# Reshaping a nanobody against ThiS

The target was the thiamine biosynthesis protein ThiS from a Poribacteria bacterium, possibly one domain of the full protein.

Target sequence: MLDSLNHKVILVKKKNITISINGKKQEISGNIDLLQLIGSLGFDPTKPGVAVAVNCEVVPQKMWSETRINPDSEIEIIHAVQGG

Starting nanobody (VHH): QVQLVESGGGVVQAGGSLRLSCAASGSTSNINMMAWYRQAPGNVRRLVAAIFIKTRSTNYEDSVRGRFTISRDNAENTVSLQMNSLKPEDTAIYYCNVVLWDPEDELYVGSWGQGTQVTVSS

Folding the sequences together gives this model.
């Protein structure tokens, strides 16, 4: 009866998804984008030399904040050597 | 859990300035990123600016680079967005966002504020 009478009752929406990062499974909340994920892992998302592929397709750095992460995505983070 | 409180929104004339502030409270020691996103009517929520705690790097949407500055208070749980040279296309609801590591559930969690309206009139 709560559902029909109290439509305004706060609904807790929690949406976790499972993805793979460099071959290891990880849970994340479904409301973060690729930029948020990469930066939170400790990679500097603004530096050249970090490349990211989602499902085997490279995503350009300027598109990371517009890239949604779907369940079961395969994310590869590649750190290119600079300098030497 | 983390609670976010935004302030500083309002109505301003084109060319004007506003400073948004977001205070984070609760379990804040695992915050990895603080950011501002905005949502204009009929559009999806998009990044405006982010600051990454571990690297101290900042990232900006191209349309705001040079006009907006994201900064973090040395007290570490407040993020601000200084918005200069405001244009009507900056009109949107601005949302504070943090990303943190939840050690009990072992996952990265995004937390969002309720949003603050910025309206730039021409």
């Amino acid at each position: 009866m709560l559902d029909s009478l109290n439509h305004k009752v706060i609904l807790v929406k929690k949406k976790n998804i499972t993805i793979s990062i460099n071959g290891k499974k990880q849970e994340i909340s479904g409301n973060i984008d690729l930029l948020q994920l990469i930066g939170s892992l400790g990679f500097d998302p603004t530096k050249p030399g970090v490349a990211v592929a989602v499902n085997c397709e490279v995503v350009p750095q300027k598109m990371w904040s517009e890239t949604r992460i779907n369940p079961d995505s395969e994310i590869e983070i590649i750190h290119a050597v600079q300098g030497g | 859990q983390v609670q976010l409180v935004e302030s500083g929104g309002g109505v301003v004339q084109a060319g004007g300035s506003l400073r948004l502030s977001c205070a984070a409270s609760g379990s804040t020691s695992n915050i990895n990123m603080m950011a501002w996103y905005r949502q204009a009517p009929g559009n999806v929520r998009r990044l405006v600016a982010a600051i990454f705690i571990k690297t101290r790097s900042t990232n900006y949407e191209d349309s705001v680079r040079g006009r907006f500055t994201i900064s973090r208070d040395n007290a570490e749980n407040t993020v601000s967005l200084q918005m200069n040279s405001l244009k009507p296309e900056d009109t949107a609801i601005y949302y504070c966002n943090v990303v943190l590591w939840d050690p009990e559930d072992e996952l990265y969690v995004g937390s969002w504020g309720q949003g603050t309206q910025v309206t730039v009139s021409s």

The site comprised a target helix (Leu35 to Leu41), a strand (Gln26 to Ile28) and neighbouring loops. The nanobody's CDR3 lay along the strand, CDR1 met the helix, and CDR2 reached the loop carrying target Asp44 and Pro45.

All structures and binding effects described here were predicted by computation, and none was measured. Each variant was compared with the baseline, meaning the best design up to that point. Substitutions were always in the binder, and numbering is sequential along each chain rather than following an antibody scheme.

## 1. Positions 57 and 108

The first variant had threonine in place of Ser57, which hydrogen-bonded to target Asp44, and phenylalanine in place of Tyr108, which lay against target Gln26, Ile28, Ser40 and Leu41.

It outperformed the starting design in silico and became the baseline. Thr57 kept the hydrogen bond and added packing against Asp44. Phe108 gained contact with target Leu37 and a backbone hydrogen bond to Glu27. Dropping the hydroxyl may have suited this largely nonpolar patch, but neither substitution was tested alone.

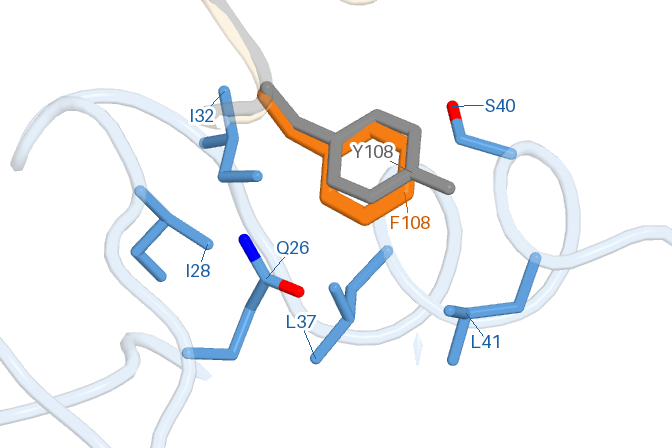
Phenylalanine (orange) in place of Tyr108 (gray), with target Ile28, Leu37, Ser40 and Leu41 in blue. Each close-up shows one of several predicted models, with close polar atoms joined by dashes; only those that persist from model to model count as bonds in the text.

## 2. Positions 52 and 108

Leucine went in place of Phe52, which touched target Leu35, Gly39 and Pro45, and alanine in place of Phe108, which bridged the target's strand and helix.

The variant scored far below the baseline and could not be placed reliably on the target. Removing both rings probably cost too much nonpolar packing.

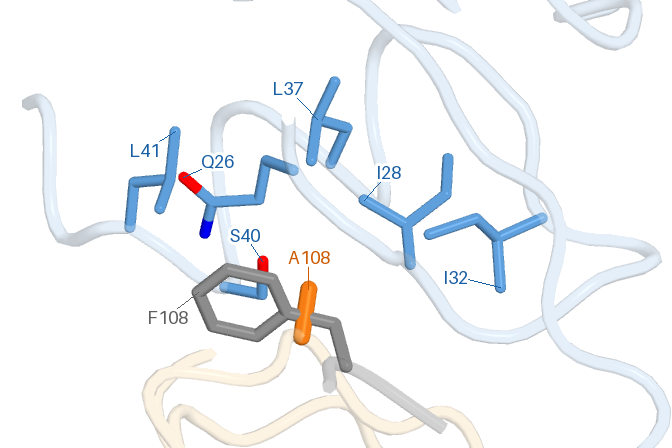
Alanine in place of Phe108, near target Ile28, Leu37 and Leu41.

## 3. Positions 55 and 106

This variant carried glutamate in place of Thr55, which rested against target Asp44, and leucine in place of Glu106, whose backbone hydrogen-bonded to target Gln26.

The predicted effect was strongly negative, and no dependable arrangement emerged. Repulsion between Glu55 and target Asp44 was a plausible cause, although Leu106 could also have contributed.

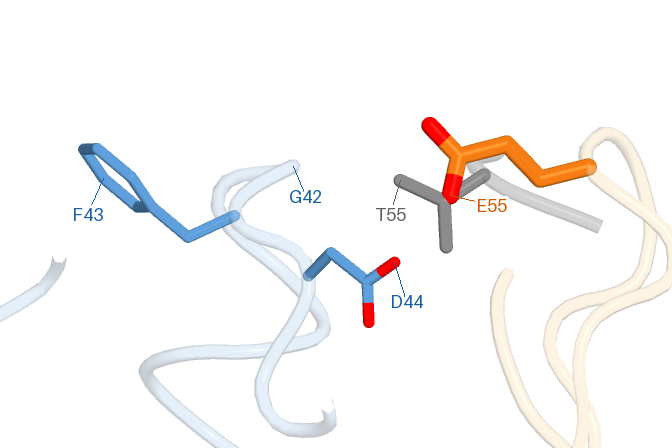
Glutamate in place of Thr55, overlaid on the baseline pose beside target Gly42, Phe43 and Asp44.

## 4. Position 107

Serine was put in place of Leu107, a CDR3 residue touching target Asn16, Glu27 and Ile28.

The variant was a better predicted binder and was carried forward. Ser107 touched only Glu27, so added contact did not explain the gain. A large hydrophobic side chain was apparently unnecessary beside this mostly polar surface.

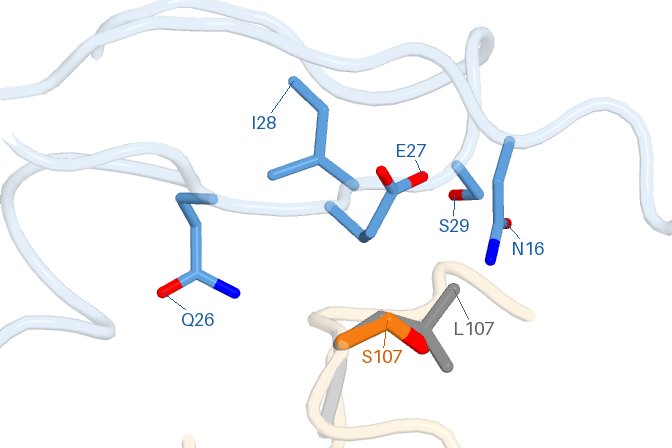
Serine in place of Leu107, near target Asn16, Glu27 and Ile28.

## 5. Position 110

Next came leucine in place of Gly110, whose backbone hydrogen-bonded to target Ser29.

It underperformed the baseline in silico by a wide margin. Leu110 touched target Ser29, Asn31 and Ile32, but the hydrogen bond disappeared, and binder Met33 and Phe52 changed their contacts on the helix. The added bulk probably kept the CDR3 backbone from approaching closely.

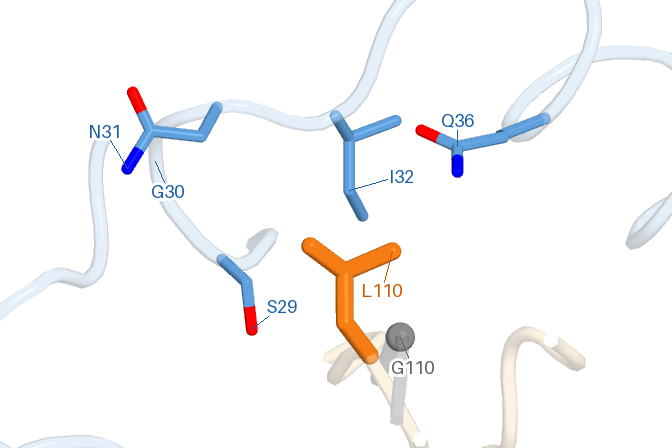
Leucine in place of Gly110, near target Ser29, Asn31 and Ile32.

## 6. Position 105

Lysine went in place of Asp105, a CDR3 residue with no persistent target contact.

This was a much poorer predicted binder, and its placement was uncertain. Direct contacts offered no explanation. The charge reversal might have disturbed the loop's shape or introduced repulsion from nearby target Lys14.

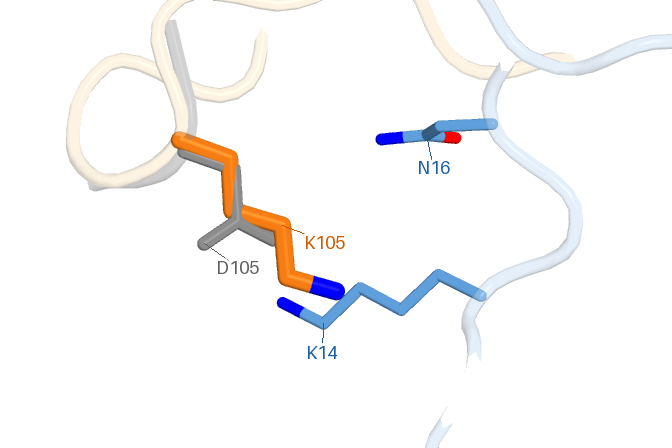
Lysine in place of Asp105, overlaid on the baseline pose near target Lys14 and Asn16.

## 7. Positions 52 and 107

Threonine in place of Phe52 was paired with aspartate in place of Ser107. The ring had covered target Leu35, Gly39 and Pro45, while the serine had touched target Glu27.

The pair scored far below the baseline, with no trustworthy model of the complex. Threonine may have been too small to stand in for the ring, or aspartate may have repelled Glu27.

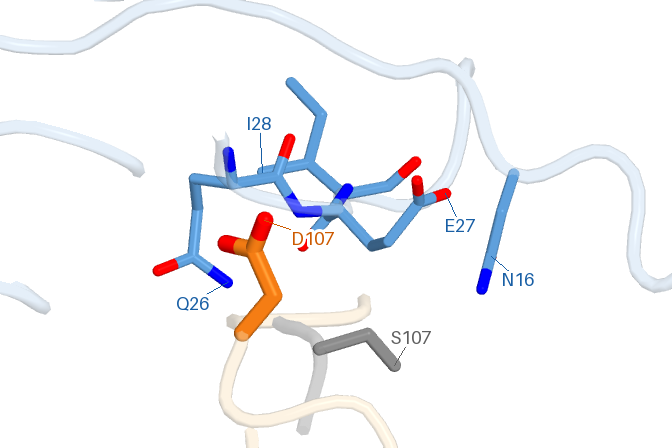
Aspartate in place of Ser107, overlaid on the baseline pose near target Asn16 and Glu27.

## 8. Positions 57, 107 and 110

This variant combined serine in place of Thr57, valine in place of Ser107 and serine in place of Gly110. The old residues contacted target Asp44, Glu27 and Ser29, respectively.

The predicted effect was negative. Ser57 hydrogen-bonded to Asp44 without threonine's packing, Val107 added target Ile28, and Ser110 touched target Ile32 but lacked the backbone bond to Ser29. That loss echoed Leu110, making position 110 a reasonable but unproven suspect.

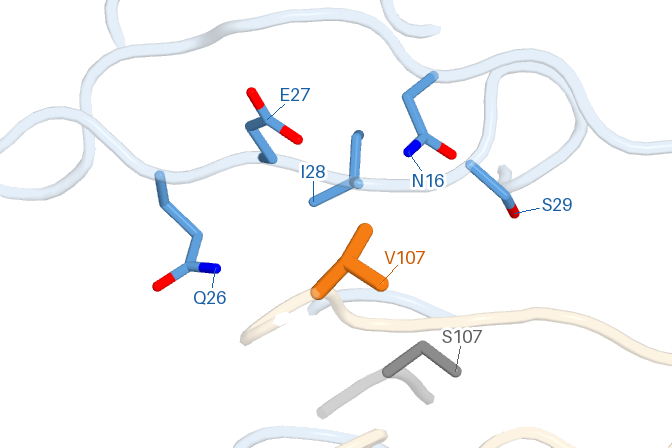
Valine in place of Ser107, near target Glu27 and Ile28.

## 9. Position 107

Valine in place of Ser107, the neighbour of target Glu27, was then tried alone.

It scored about level with the baseline, so serine stayed. Val107 again reached target Ile28, and binder Trp112 gained a hydrogen bond to the backbone of target Asn31, without net benefit. The previous decline therefore probably involved position 57, position 110 or both.

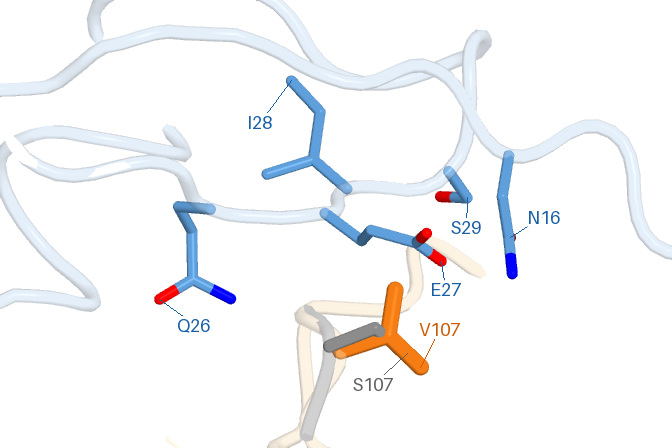
Valine in place of Ser107, beside target Asn16 and Gln26 to Ser29.

## 10. Positions 107 and 108

Threonine went in place of Ser107, beside target Glu27, and methionine in place of Phe108, which packed between strand and helix and shared backbone hydrogen bonds with target Glu27 and Ser29.

The variant underperformed in silico. Thr107 only grazed Glu27. Met108 touched target Ile28, Ile32, Leu37 and Ser40 but lost the backbone bonds, suggesting that nonpolar contact could not make up for weaker strand pairing.

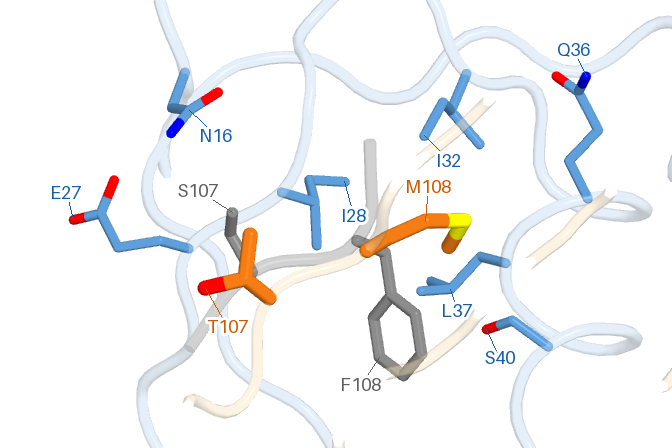
Methionine in place of Phe108 and threonine in place of Ser107, near target Glu27, Ile28 and Leu37.

## 11. Position 108

Isoleucine was put in place of Phe108, whose ring touched target Gln26, Ile28, Leu37, Ser40 and Leu41.

The predicted effect was positive, and this became the baseline. Ile108 packed only against Gln26 and Ile28 but kept the backbone bonds, while binder Val99 gained contact with target Ser40. Beta-branched residues favor an extended backbone, so isoleucine may have steadied the strand pairing.

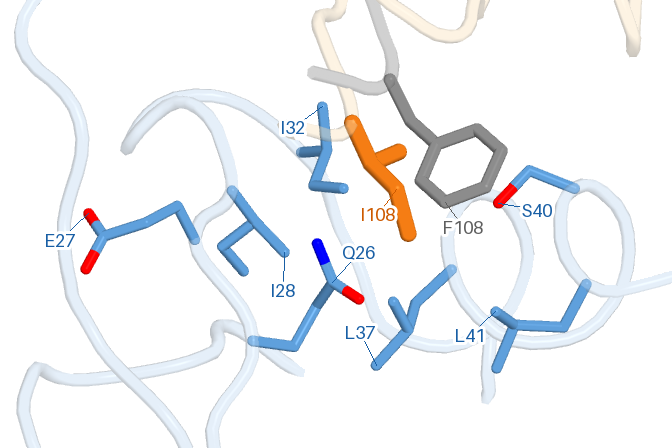
Isoleucine in place of Phe108, near target Gln26, Ile28 and Leu37.

## 12. Position 99

Glycine went in place of Val99, which sat against Gln36 and Ser40 of the target helix.

The variant scored below the baseline. Gly99 left Gln36 and scarcely reached Ser40, and several contacts shifted elsewhere. Removing the side chain probably left a gap over the helix and loosened CDR3.

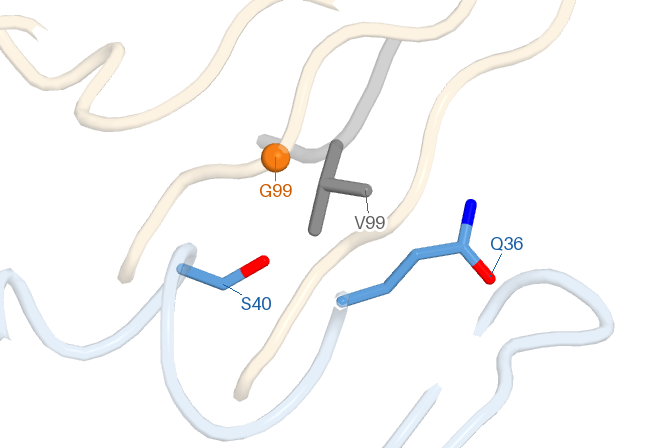
Glycine in place of Val99, near target Gln36 and Ser40.

## 13. Positions 52, 107 and 111

This variant had tyrosine in place of Phe52, leucine in place of Ser107 and tyrosine in place of Ser111. Phe52 touched target Leu35, Gly39 and Pro45, Ser107 touched target Glu27, and Ser111 had no lasting partner.

The predicted effect was roughly neutral, and the baseline stood. Tyr52 kept Gly39 and Pro45 but lost Leu35, Leu107 regained target Asn16 and Ile28, and Tyr111 found no steady contact. Opposing effects could have cancelled.

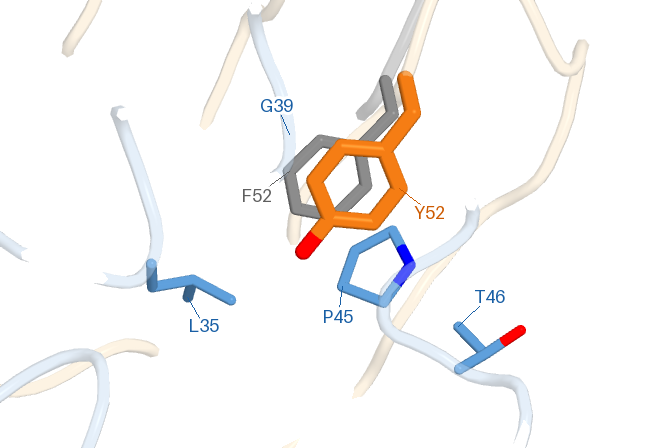
Tyrosine in place of Phe52, near target Leu35, Gly39 and Pro45.

## 14. Positions 33, 52 and 111

Isoleucine went in place of Met33, which touched target Gln36. With it came tyrosine in place of both Phe52, over target Leu35, Gly39 and Pro45, and the noncontacting Ser111.

The combination scored above the baseline and replaced it. Ile33 spanned target Gln36, Gly39 and Ser40, the tyrosines behaved as before, and binder Trp112 packed against target Asn31 and hydrogen-bonded to its backbone. Broader helix coverage by Ile33 was a plausible reason, but it was not isolated, since variant 13 also differed at position 107.

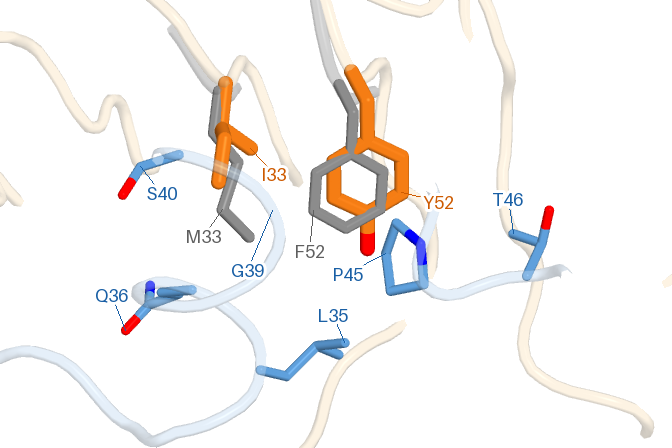
Isoleucine in place of Met33 and tyrosine in place of Phe52, near target Gln36, Gly39, Ser40 and Pro45.

## 15. Position 52

Histidine was put in place of Tyr52, which lay over target Gly39 and Pro45.

The result was a far poorer predicted binder. His52 kept both contacts, but binder Lys54 and Thr55 lost theirs with target Gly42 and Asp44. The smaller, more polar ring may have seated CDR2 less well.

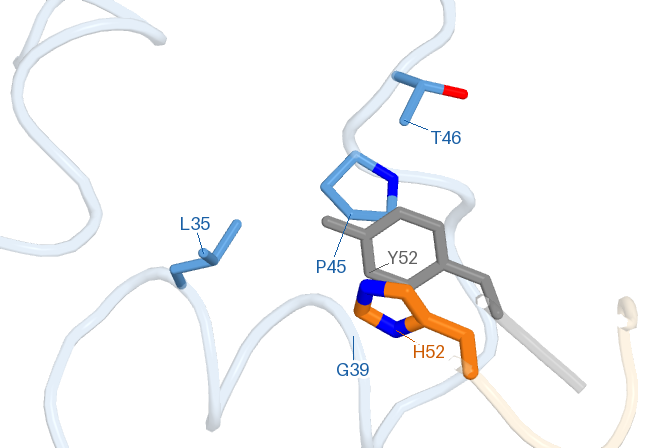
Histidine in place of Tyr52, near target Gly39 and Pro45.

## 16. Positions 33, 97 and 108

This variant carried histidine in place of Ile33, tyrosine in place of Asn97 and tyrosine in place of Ile108. Ile33 covered the target helix, Asn97 hydrogen-bonded to target Gln36, and Ile108 paired with the target strand.

It underperformed heavily in silico and gave no reliable binding geometry. New rings at positions 33 and 97 may have crowded Gln36, though the individual effects could not be separated.

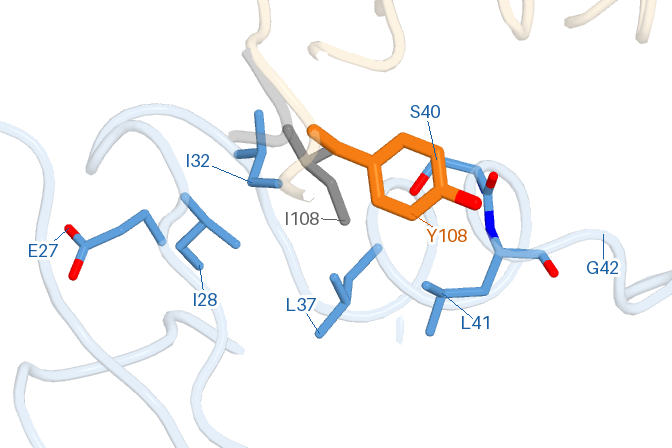
Tyrosine in place of Ile108, overlaid on the baseline pose near target Ile28, Leu37 and Leu41.

## The resulting design

Variant 14 was the best overall and a far better predicted binder than the starting nanobody. It carried Ile33, Tyr52, Thr57, Ser107, Ile108 and Tyr111, accumulated through variants 1, 4, 11 and 14.

Final sequence: QVQLVESGGGVVQAGGSLRLSCAASGSTSNINIMAWYRQAPGNVRRLVAAIYIKTRTTNYEDSVRGRFTISRDNAENTVSLQMNSLKPEDTAIYYCNVVLWDPEDESIVGYWGQGTQVTVSS

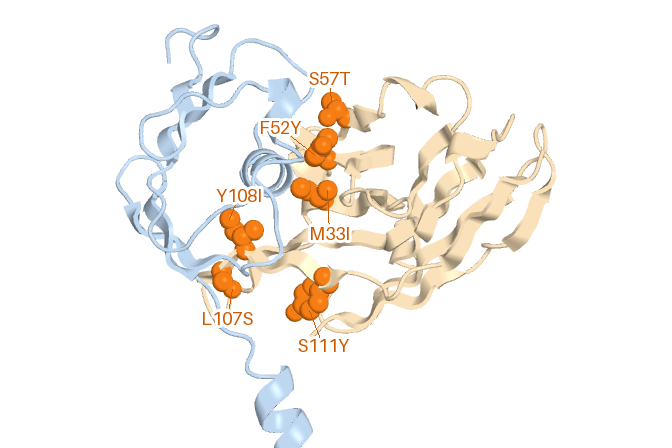
The final complex, with the target pale blue, the binder pale orange and side chains that differ from the start as orange spheres.

## What the predictions favored

Along the target strand, the predictions favored backbone hydrogen bonds from binder positions 106, 108 and 110. Isoleucine suited 108, glycine suited 110, and serine or valine sufficed at 107.

Over the target helix and following loop, they favored branched nonpolar side chains at binder positions 33 and 99, phenylalanine or tyrosine at 52, and threonines at 55 and 57 beside target Asp44. Evidence for 33, 55 and 57 came only from combined substitutions. The best design also retained polar links from binder Tyr37, Arg46 and Asn97 to target Asp33, Glu66 and Gln36, respectively.

The predictions disfavored bulk at binder position 110, glycine at 99, histidine at 52 and lysine at 105. Less certainly, they argued against acidic side chains facing target Glu27 or Asp44, and against extra packing gained at the expense of backbone hydrogen bonds.